# Fitting an antibody to the FCP1 homology domain of TIM50

This site on human TIM50, a subunit of the mitochondrial inner membrane translocase, mixes greasy side chains with charges and exposed backbone. A binder must cover the nonpolar surface while offering partners to the polar groups it takes out of water.

Target: YYQPPYTLVLELTGVLLHPEWSLATGWRFKKRPGIETLFQQLAPLYEIVIFTSETGMTAFPLIDSVDPHGFISYRLFRDATRYMDGHHVKDISCLNRDPARVVVVDCKKEAFRLQPYNGVALRPWDGNSDDRVLLDLSAFLKTI

Starting antibody Fv: VH: QITLKESGPTLVKPTQTLTLTCTFSGFSLSESSLSVSWIRQPPGKALEWLASIRLNQPDFYNPSLKSRLTVTKDTSKNQVVLTMTNMDPVDTATYYCARVNLPALRYWGQGTLVTVSS VL: DIQMTQSPSSLSTSVGDRVTITCRASQDTQFLFAWYQQKPGKAPKLLIYDLPFDKSGVASRFSGSGSGTDFTFTISSLQPEDVATYFCQQLYRDQRTFGQGTKLEIK

Every structure and binding effect here comes from a computer model's assessment of the interface, and none is measured. Binder residues are marked HC (heavy chain) or LC (light chain) and numbered sequentially along each chain, while unmarked residues belong to the target. Each variant is built on and compared with the current lead, initially the starting design.

## The heavy-chain loops and their neighbours

HC F60→Y adds a hydroxyl to a ring lying against T143, and HC L102→G removes a side chain touching V103 and I144. Does this variant lose predicted affinity?

No, it is about the same, and the current lead stays. HC Y60 touches K142 and T143, while HC G102 forms a backbone-to-backbone hydrogen bond with Y117. That bond may offset the leucine's lost packing.

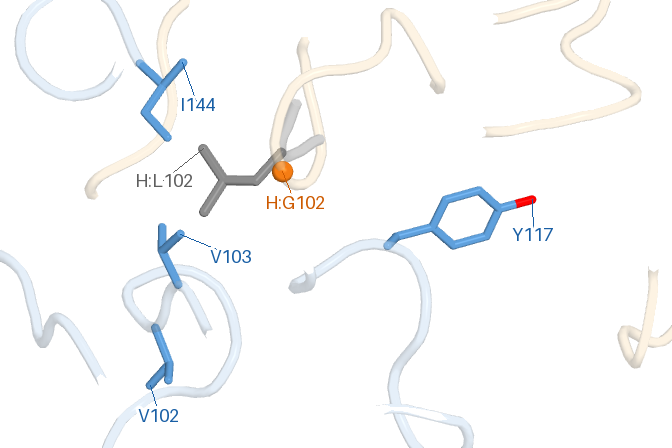
HC L102→G near target V103, Y117 and I144, with the old side chain gray, the new residue orange and target residues blue. Dashes in these pictures mark polar contacts in a single prediction; the description keeps to bonds found in a majority of the models.

HC S33→L replaces a serine that touches Y6 and R101 and bonds to Y6 through its backbone. HC R54→W replaces an arginine hydrogen-bonded to the backbone of K142 and I144, and HC R106→L one resting on Y117. Do these mutations push predicted affinity up or down?

Far down. The model cannot place this binder with confidence. Losing the arginine's backbone bonds is a plausible cause, but the mutations cannot be judged separately.

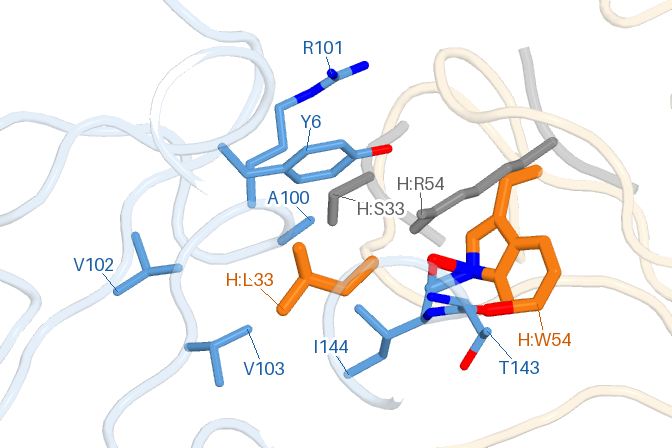
HC S33→L and HC R54→W with target Y6, R101, T143 and I144.

HC L102→G, which removes the side chain beside V103 and I144, is now paired with LC P52→L, at a proline with no stable target contact. Can the pair be regarded as beneficial for modelled binding?

No, it is inconsequential and is not kept. LC L52 reaches P116, but LC F53 leaves P116 and R113, and HC G102 only grazes Y117. The gains and losses appear to cancel.

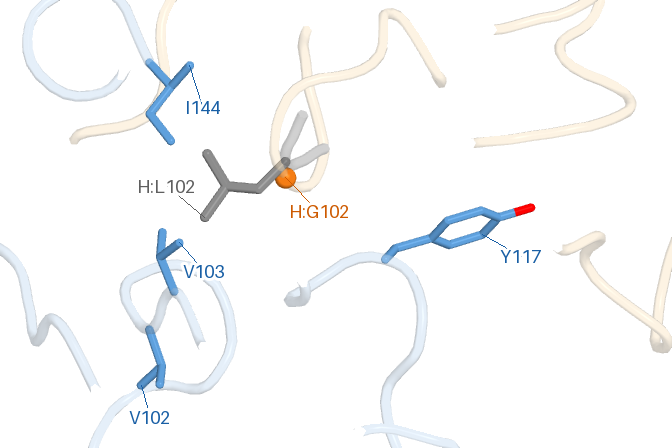
HC L102→G with target V102, V103, Y117 and I144.

LC L91→I moves the branch point of a side chain that just brushes F140. Should we expect a boost in binding?

No, expect little change. The isoleucine does settle against F140, but this exchange of similar hydrophobic residues seems too modest to displace the current lead.

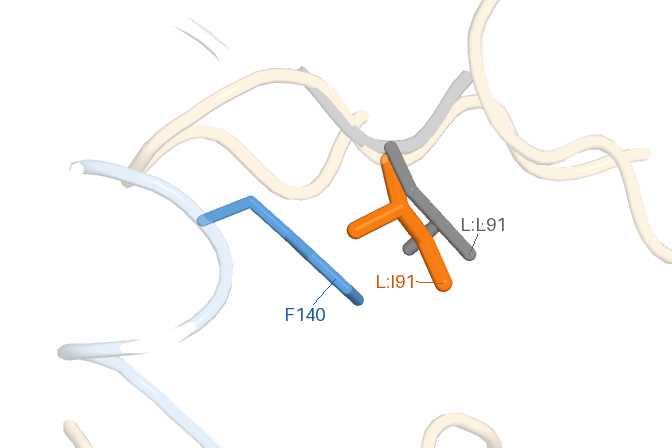
LC L91→I beside target F140.

HC F60→Y comes alone this time, at the ring touching T143. Should this variant bind worse than the current lead?

No, it is predicted to bind about equally, and the lead is unchanged. The tyrosine keeps the contact and hydrogen-bonds to the T143 backbone. A bond that merely replaces one to water often gains little, which may apply here.

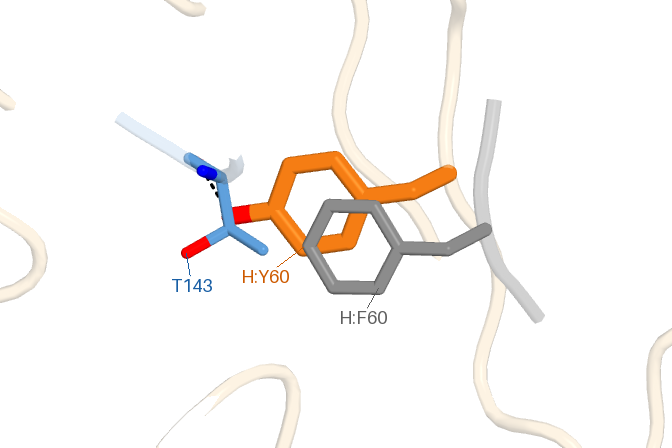
HC F60→Y beside target T143.

## Around R123, D136 and F140

HC L102→D puts a charge where leucine meets V103 and I144, and LC D28→W removes a salt bridge to R123. LC Y49→F takes the hydroxyl from a residue that touches P116 and Y117 and bonds to the G119 backbone. Does the variant lose predicted affinity?

Yes, a great deal, and no reliable binding arrangement emerges. Each mutation removes an existing interaction, so any of them could contribute.

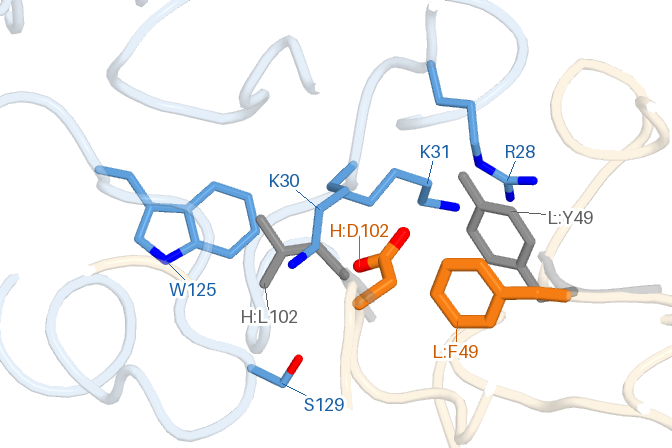
HC L102→D and LC Y49→F, with the lead superimposed, near target R28, K30, K31 and W125.

LC F31→Y adds a hydroxyl to a ring nestled against L122, L137 and F140, while LC L51→T alters a residue that skims K109. LC R93→G removes an arginine that touches A139 and forms a salt bridge with D136. Which way does computed affinity move?

Sharply down, leaving the binder's position uncertain. A hydroxyl in a greasy patch or the missing salt bridge could be responsible, though neither is isolated.

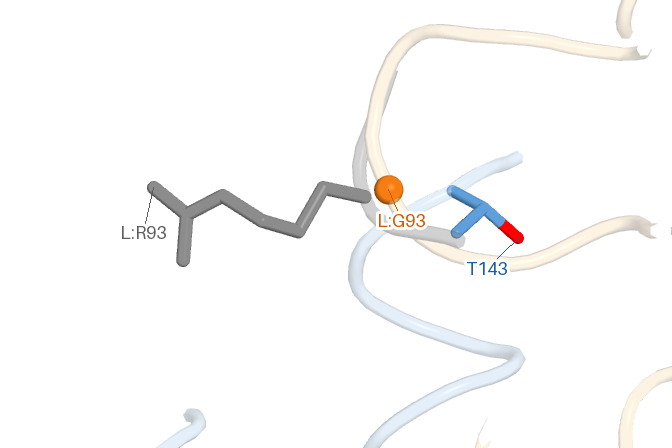
LC R93→G near target T143, with the lead superimposed.

LC D28→Y changes only the aspartate paired with R123. Is it beneficial for predicted engagement of the target?

No, it is highly detrimental, and the model no longer settles on a complex. Here one mutation accounts for the loss. Tyrosine is neutral and much larger, which suggests that a compact negative charge suits the position opposite R123.

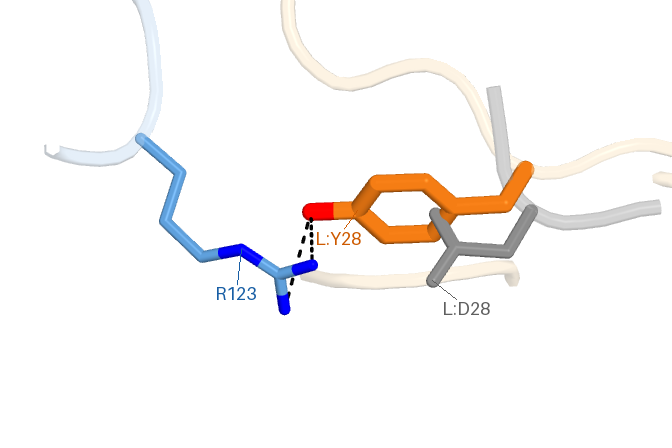
LC D28→Y with target R123.

HC F60→S removes the ring on T143, HC L102→Y enlarges the residue against V103 and I144, and LC L91→F enlarges one that grazes F140. Should we expect stronger binding?

No, expect a steep decline. The resulting geometry is too uncertain to interpret. The new rings may crowd the interface while serine leaves a gap.

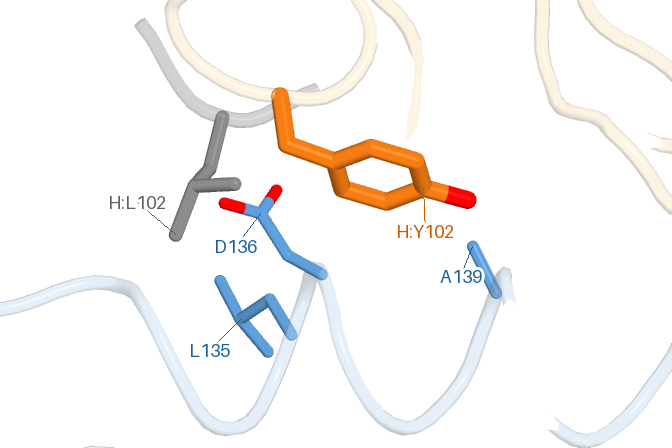
HC L102→Y near target L135, D136 and A139, with the lead superimposed.

LC F31→L puts a smaller hydrophobic side chain in place of the ring touching L122, L137 and F140. Should this variant bind worse than the current lead?

No, the prediction is about level, so the phenylalanine stays. LC L31 rests against D136 instead, and elsewhere HC V100 reaches I144 and HC L102 reaches A100. The ring appears dispensable, perhaps because other contacts compensate.

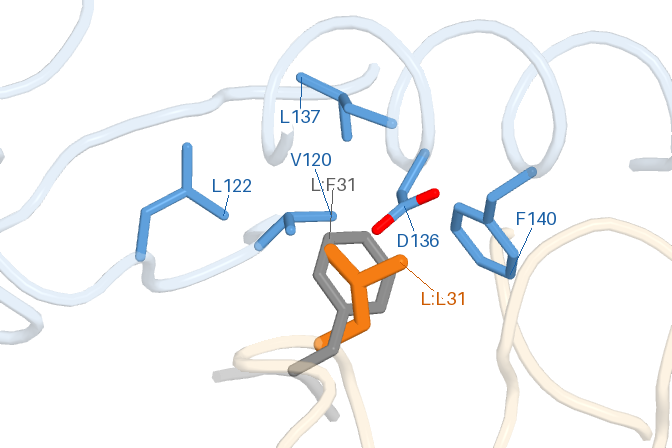
LC F31→L with target L122, D136, L137 and F140.

LC F31→Y again modifies the ring on L122, L137 and F140, now alongside LC Y92→K, which replaces a tyrosine that touches and hydrogen-bonds to D136. Is predicted affinity lost?

Yes, heavily, with no trustworthy placement of the binder. Lysine might seem a natural partner for D136, but it cannot reproduce tyrosine's shape. Both variants containing LC Y31 fare badly, which casts suspicion on its hydroxyl without proving the case.

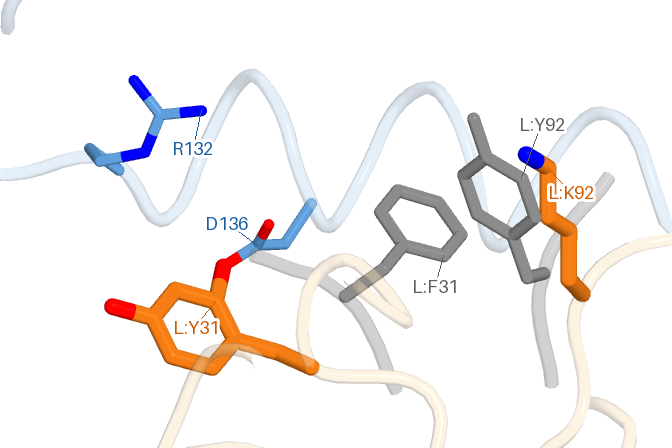
LC F31→Y and LC Y92→K near target R132 and D136, with the lead superimposed.

## Around Y6, A100 and Y117

HC S33→P replaces the serine against Y6 and R101. With it come HC L102→G, removing the leucine on V103 and I144, and LC P52→L, at a position without a steady contact. Does predicted affinity go up or down?

Up, and all three mutations enter the current lead. HC P33 touches P5 and R101 and keeps the backbone bond to Y6. HC G102 bonds backbone to backbone with A100, and LC L52 meets K109, F112 and P116. The latter two mutations are neutral as a pair, so proline makes the difference in this setting, possibly by stiffening CDR-H1 in a suitable shape.

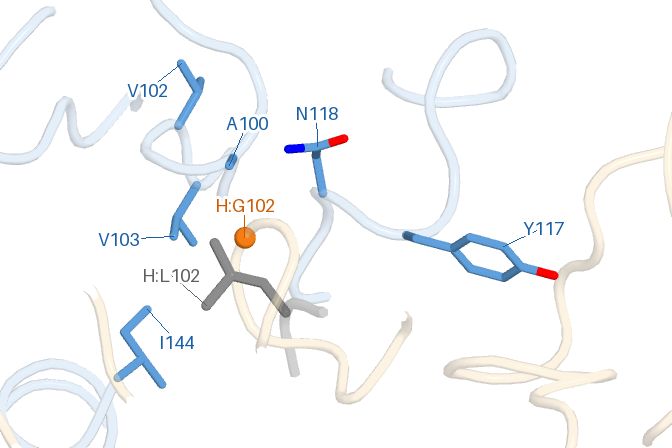
HC L102→G with target A100, V103, Y117, N118 and I144.

HC A104→L lengthens a small side chain already touching Y117. Can it be regarded as beneficial for modelled binding?

Yes, and it is carried forward. The leucine stays on Y117, and LC I48 now meets P116 and Y117, although LC D50 loses hydrogen bonds to K109 and A121. Fuller nonpolar coverage of Y117 probably outweighs that cost.

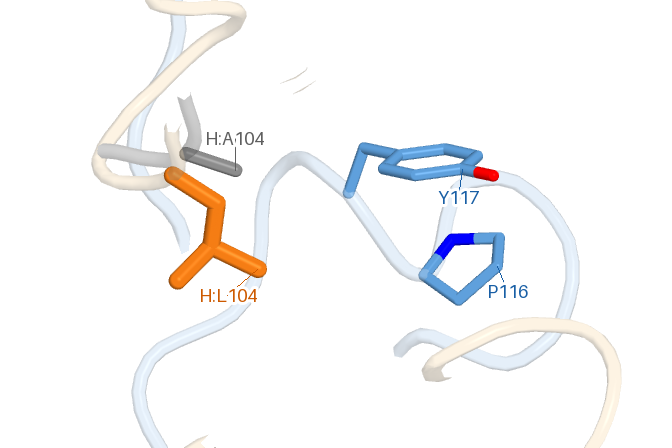
HC A104→L beside target P116 and Y117.

HC R106→D reverses a charge against Y117, LC F53→K puts a positive charge where a ring touches R113, and LC R93→G removes contacts with D136 and A139. Is a boost in binding likely?

No, expect a large drop. The model finds no convincing fit. Repulsion from R113, poorer coverage of Y117 and loss of the D136 salt bridge are all possible causes.

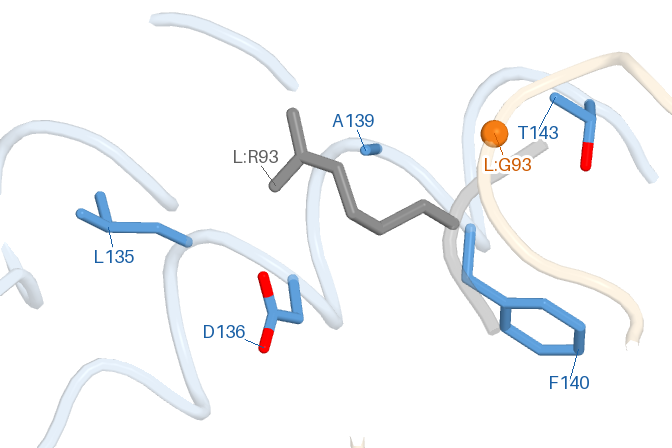
LC R93→G with target D136, A139, F140 and T143.

## The heavy-chain loops and the T143 edge

HC S35→R places a long, charged side chain where serine scarcely reaches T143 and I144. Should this variant bind worse than the current lead?

Yes, it is predicted to be worse and is set aside. The arginine lies against both residues and hydrogen-bonds to their backbone. However, HC P33 loses its contact with P5 and bond to Y6, and HC R54 its bond to K142. Accommodating the arginine may cost its neighbours more than it contributes.

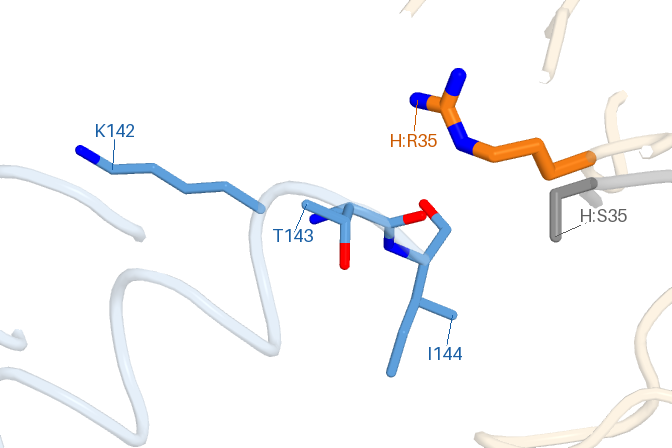
HC S35→R with target K142, T143 and I144.

HC N101→W and HC L104→W put tryptophans at CDR-H3 positions touching A100 and Y117, respectively. Does the variant lose computed affinity?

Yes, by a wide margin, and its placement becomes unreliable. Two such large rings may exceed the room around this loop, though either alone might be tolerated.

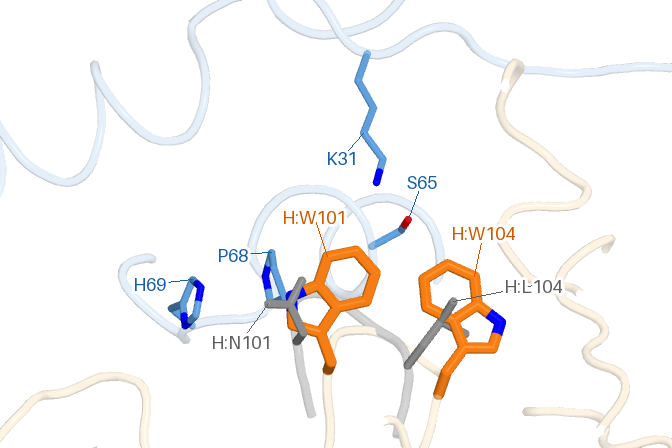
HC N101→W and HC L104→W, with the lead superimposed, near target K31, S65, P68 and H69.

HC R54→Y replaces the arginine bonded to the backbone of K142 and I144. LC R96→W replaces another that touches F140 and bonds to T143. Do they raise or lower predicted affinity?

They lower it greatly, leaving no well-defined complex. Rigid aromatic rings probably cannot match the reach and hydrogen bonding of these arginines.

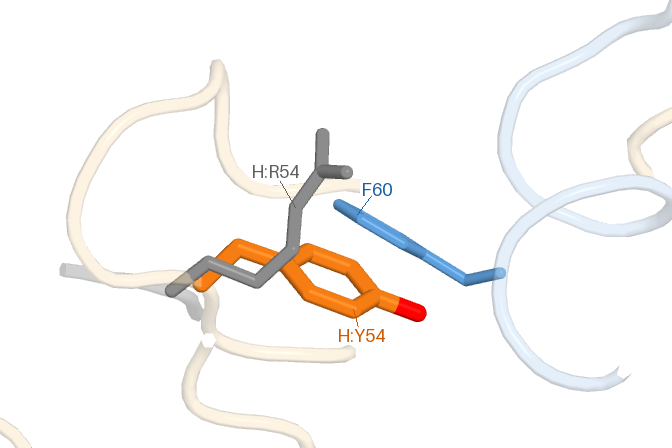
HC R54→Y near the target's F60, with the lead superimposed.

HC S35→R, at the serine grazing T143 and I144, now comes with LC D94→G, at an aspartate that only brushes T143. Can this pair be regarded as beneficial for predicted engagement?

Yes, strongly, and it becomes the current lead. HC R35 bonds to the T143 backbone and touches I144. HC R54 and HC G102 gain contacts with Y6, and HC P103 with I144. Since the arginine alone is harmful, the glycine makes the difference here, yet it still hardly meets the target. Its own contacts do not explain the gain. Removing a charge or loosening CDR-L3 may help the arginine fit, but LC D94→G is not tested alone.

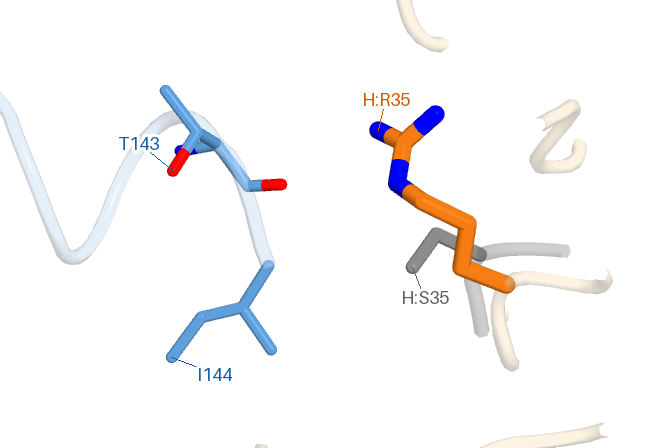
HC S35→R beside target T143 and I144.

HC L34→F enlarges a residue against Y6, A100 and R101, and HC L104→I reshapes the one on Y117. LC F31→K puts a charge in place of the ring touching L122, V133, D136, L137 and F140. Should we expect improved binding?

No, expect a severe decline, with no dependable structure for the complex. Burying lysine in a mostly greasy patch is a likely cause, although the heavy-chain mutations may contribute.

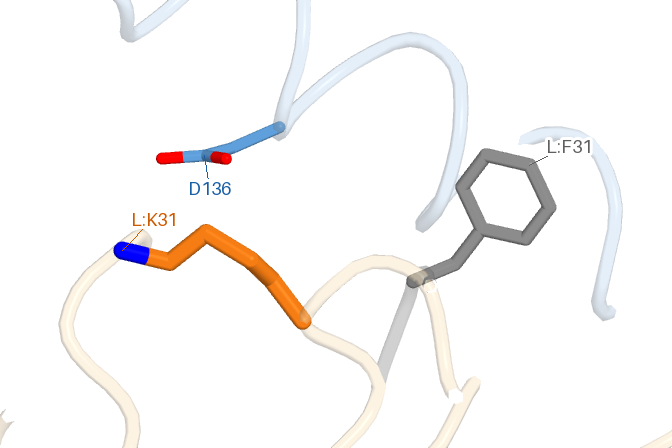
LC F31→K near target D136, with the lead superimposed.

## The interface as a whole

The best design carries HC S33→P, HC S35→R, HC L102→G, HC A104→L, LC P52→L and LC D94→G. It is predicted to bind far better than the start, and its interface is modelled with confidence.

Final design: VH: QITLKESGPTLVKPTQTLTLTCTFSGFSLSESPLRVSWIRQPPGKALEWLASIRLNQPDFYNPSLKSRLTVTKDTSKNQVVLTMTNMDPVDTATYYCARVNGPLLRYWGQGTLVTVSS VL: DIQMTQSPSSLSTSVGDRVTITCRASQDTQFLFAWYQQKPGKAPKLLIYDLLFDKSGVASRFSGSGSGTDFTFTISSLQPEDVATYFCQQLYRGQRTFGQGTKLEIK

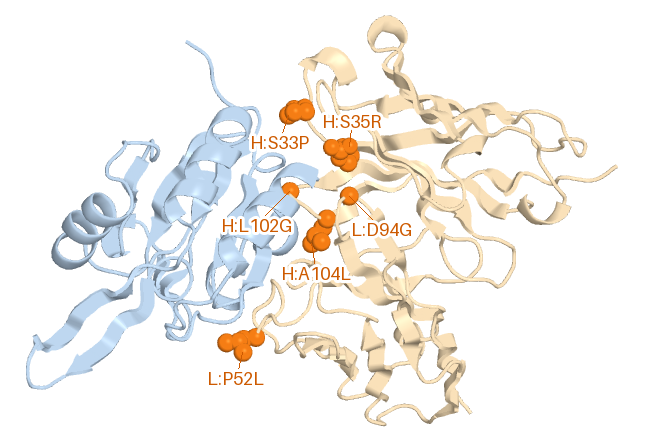
The final complex, with the target pale blue, the binder pale orange and side chains that differ from the start as orange spheres.

The predictions favor nonpolar coverage of two patches. LC F31 covers the surface around L122, L137 and F140, and leucine is tolerated in its place. At Y117, leucine is preferred to alanine at HC 104, with LC L46, LC I48 and HC R106 also in contact. Acidic residues meet the target's positive charges: LC D50 pairs with K109, and LC D28, whose importance has the most direct support, pairs with R123.

Near Y6, A100 and R101, the predictions favor proline at HC 33 alongside a glycine at HC 102 that bonds through its backbone. The backbone of T143 and I144 takes hydrogen bonds from HC R35 and HC R54, although HC R35 is favored only in company with LC G94.

The computed results argue against trading LC D28 for an aromatic residue. More tentatively, because these mutations come in groups, they discourage polar groups at LC 31, bulky rings in CDR-H3, and removal of the arginines at HC 54, HC 106, LC 93 and LC 96.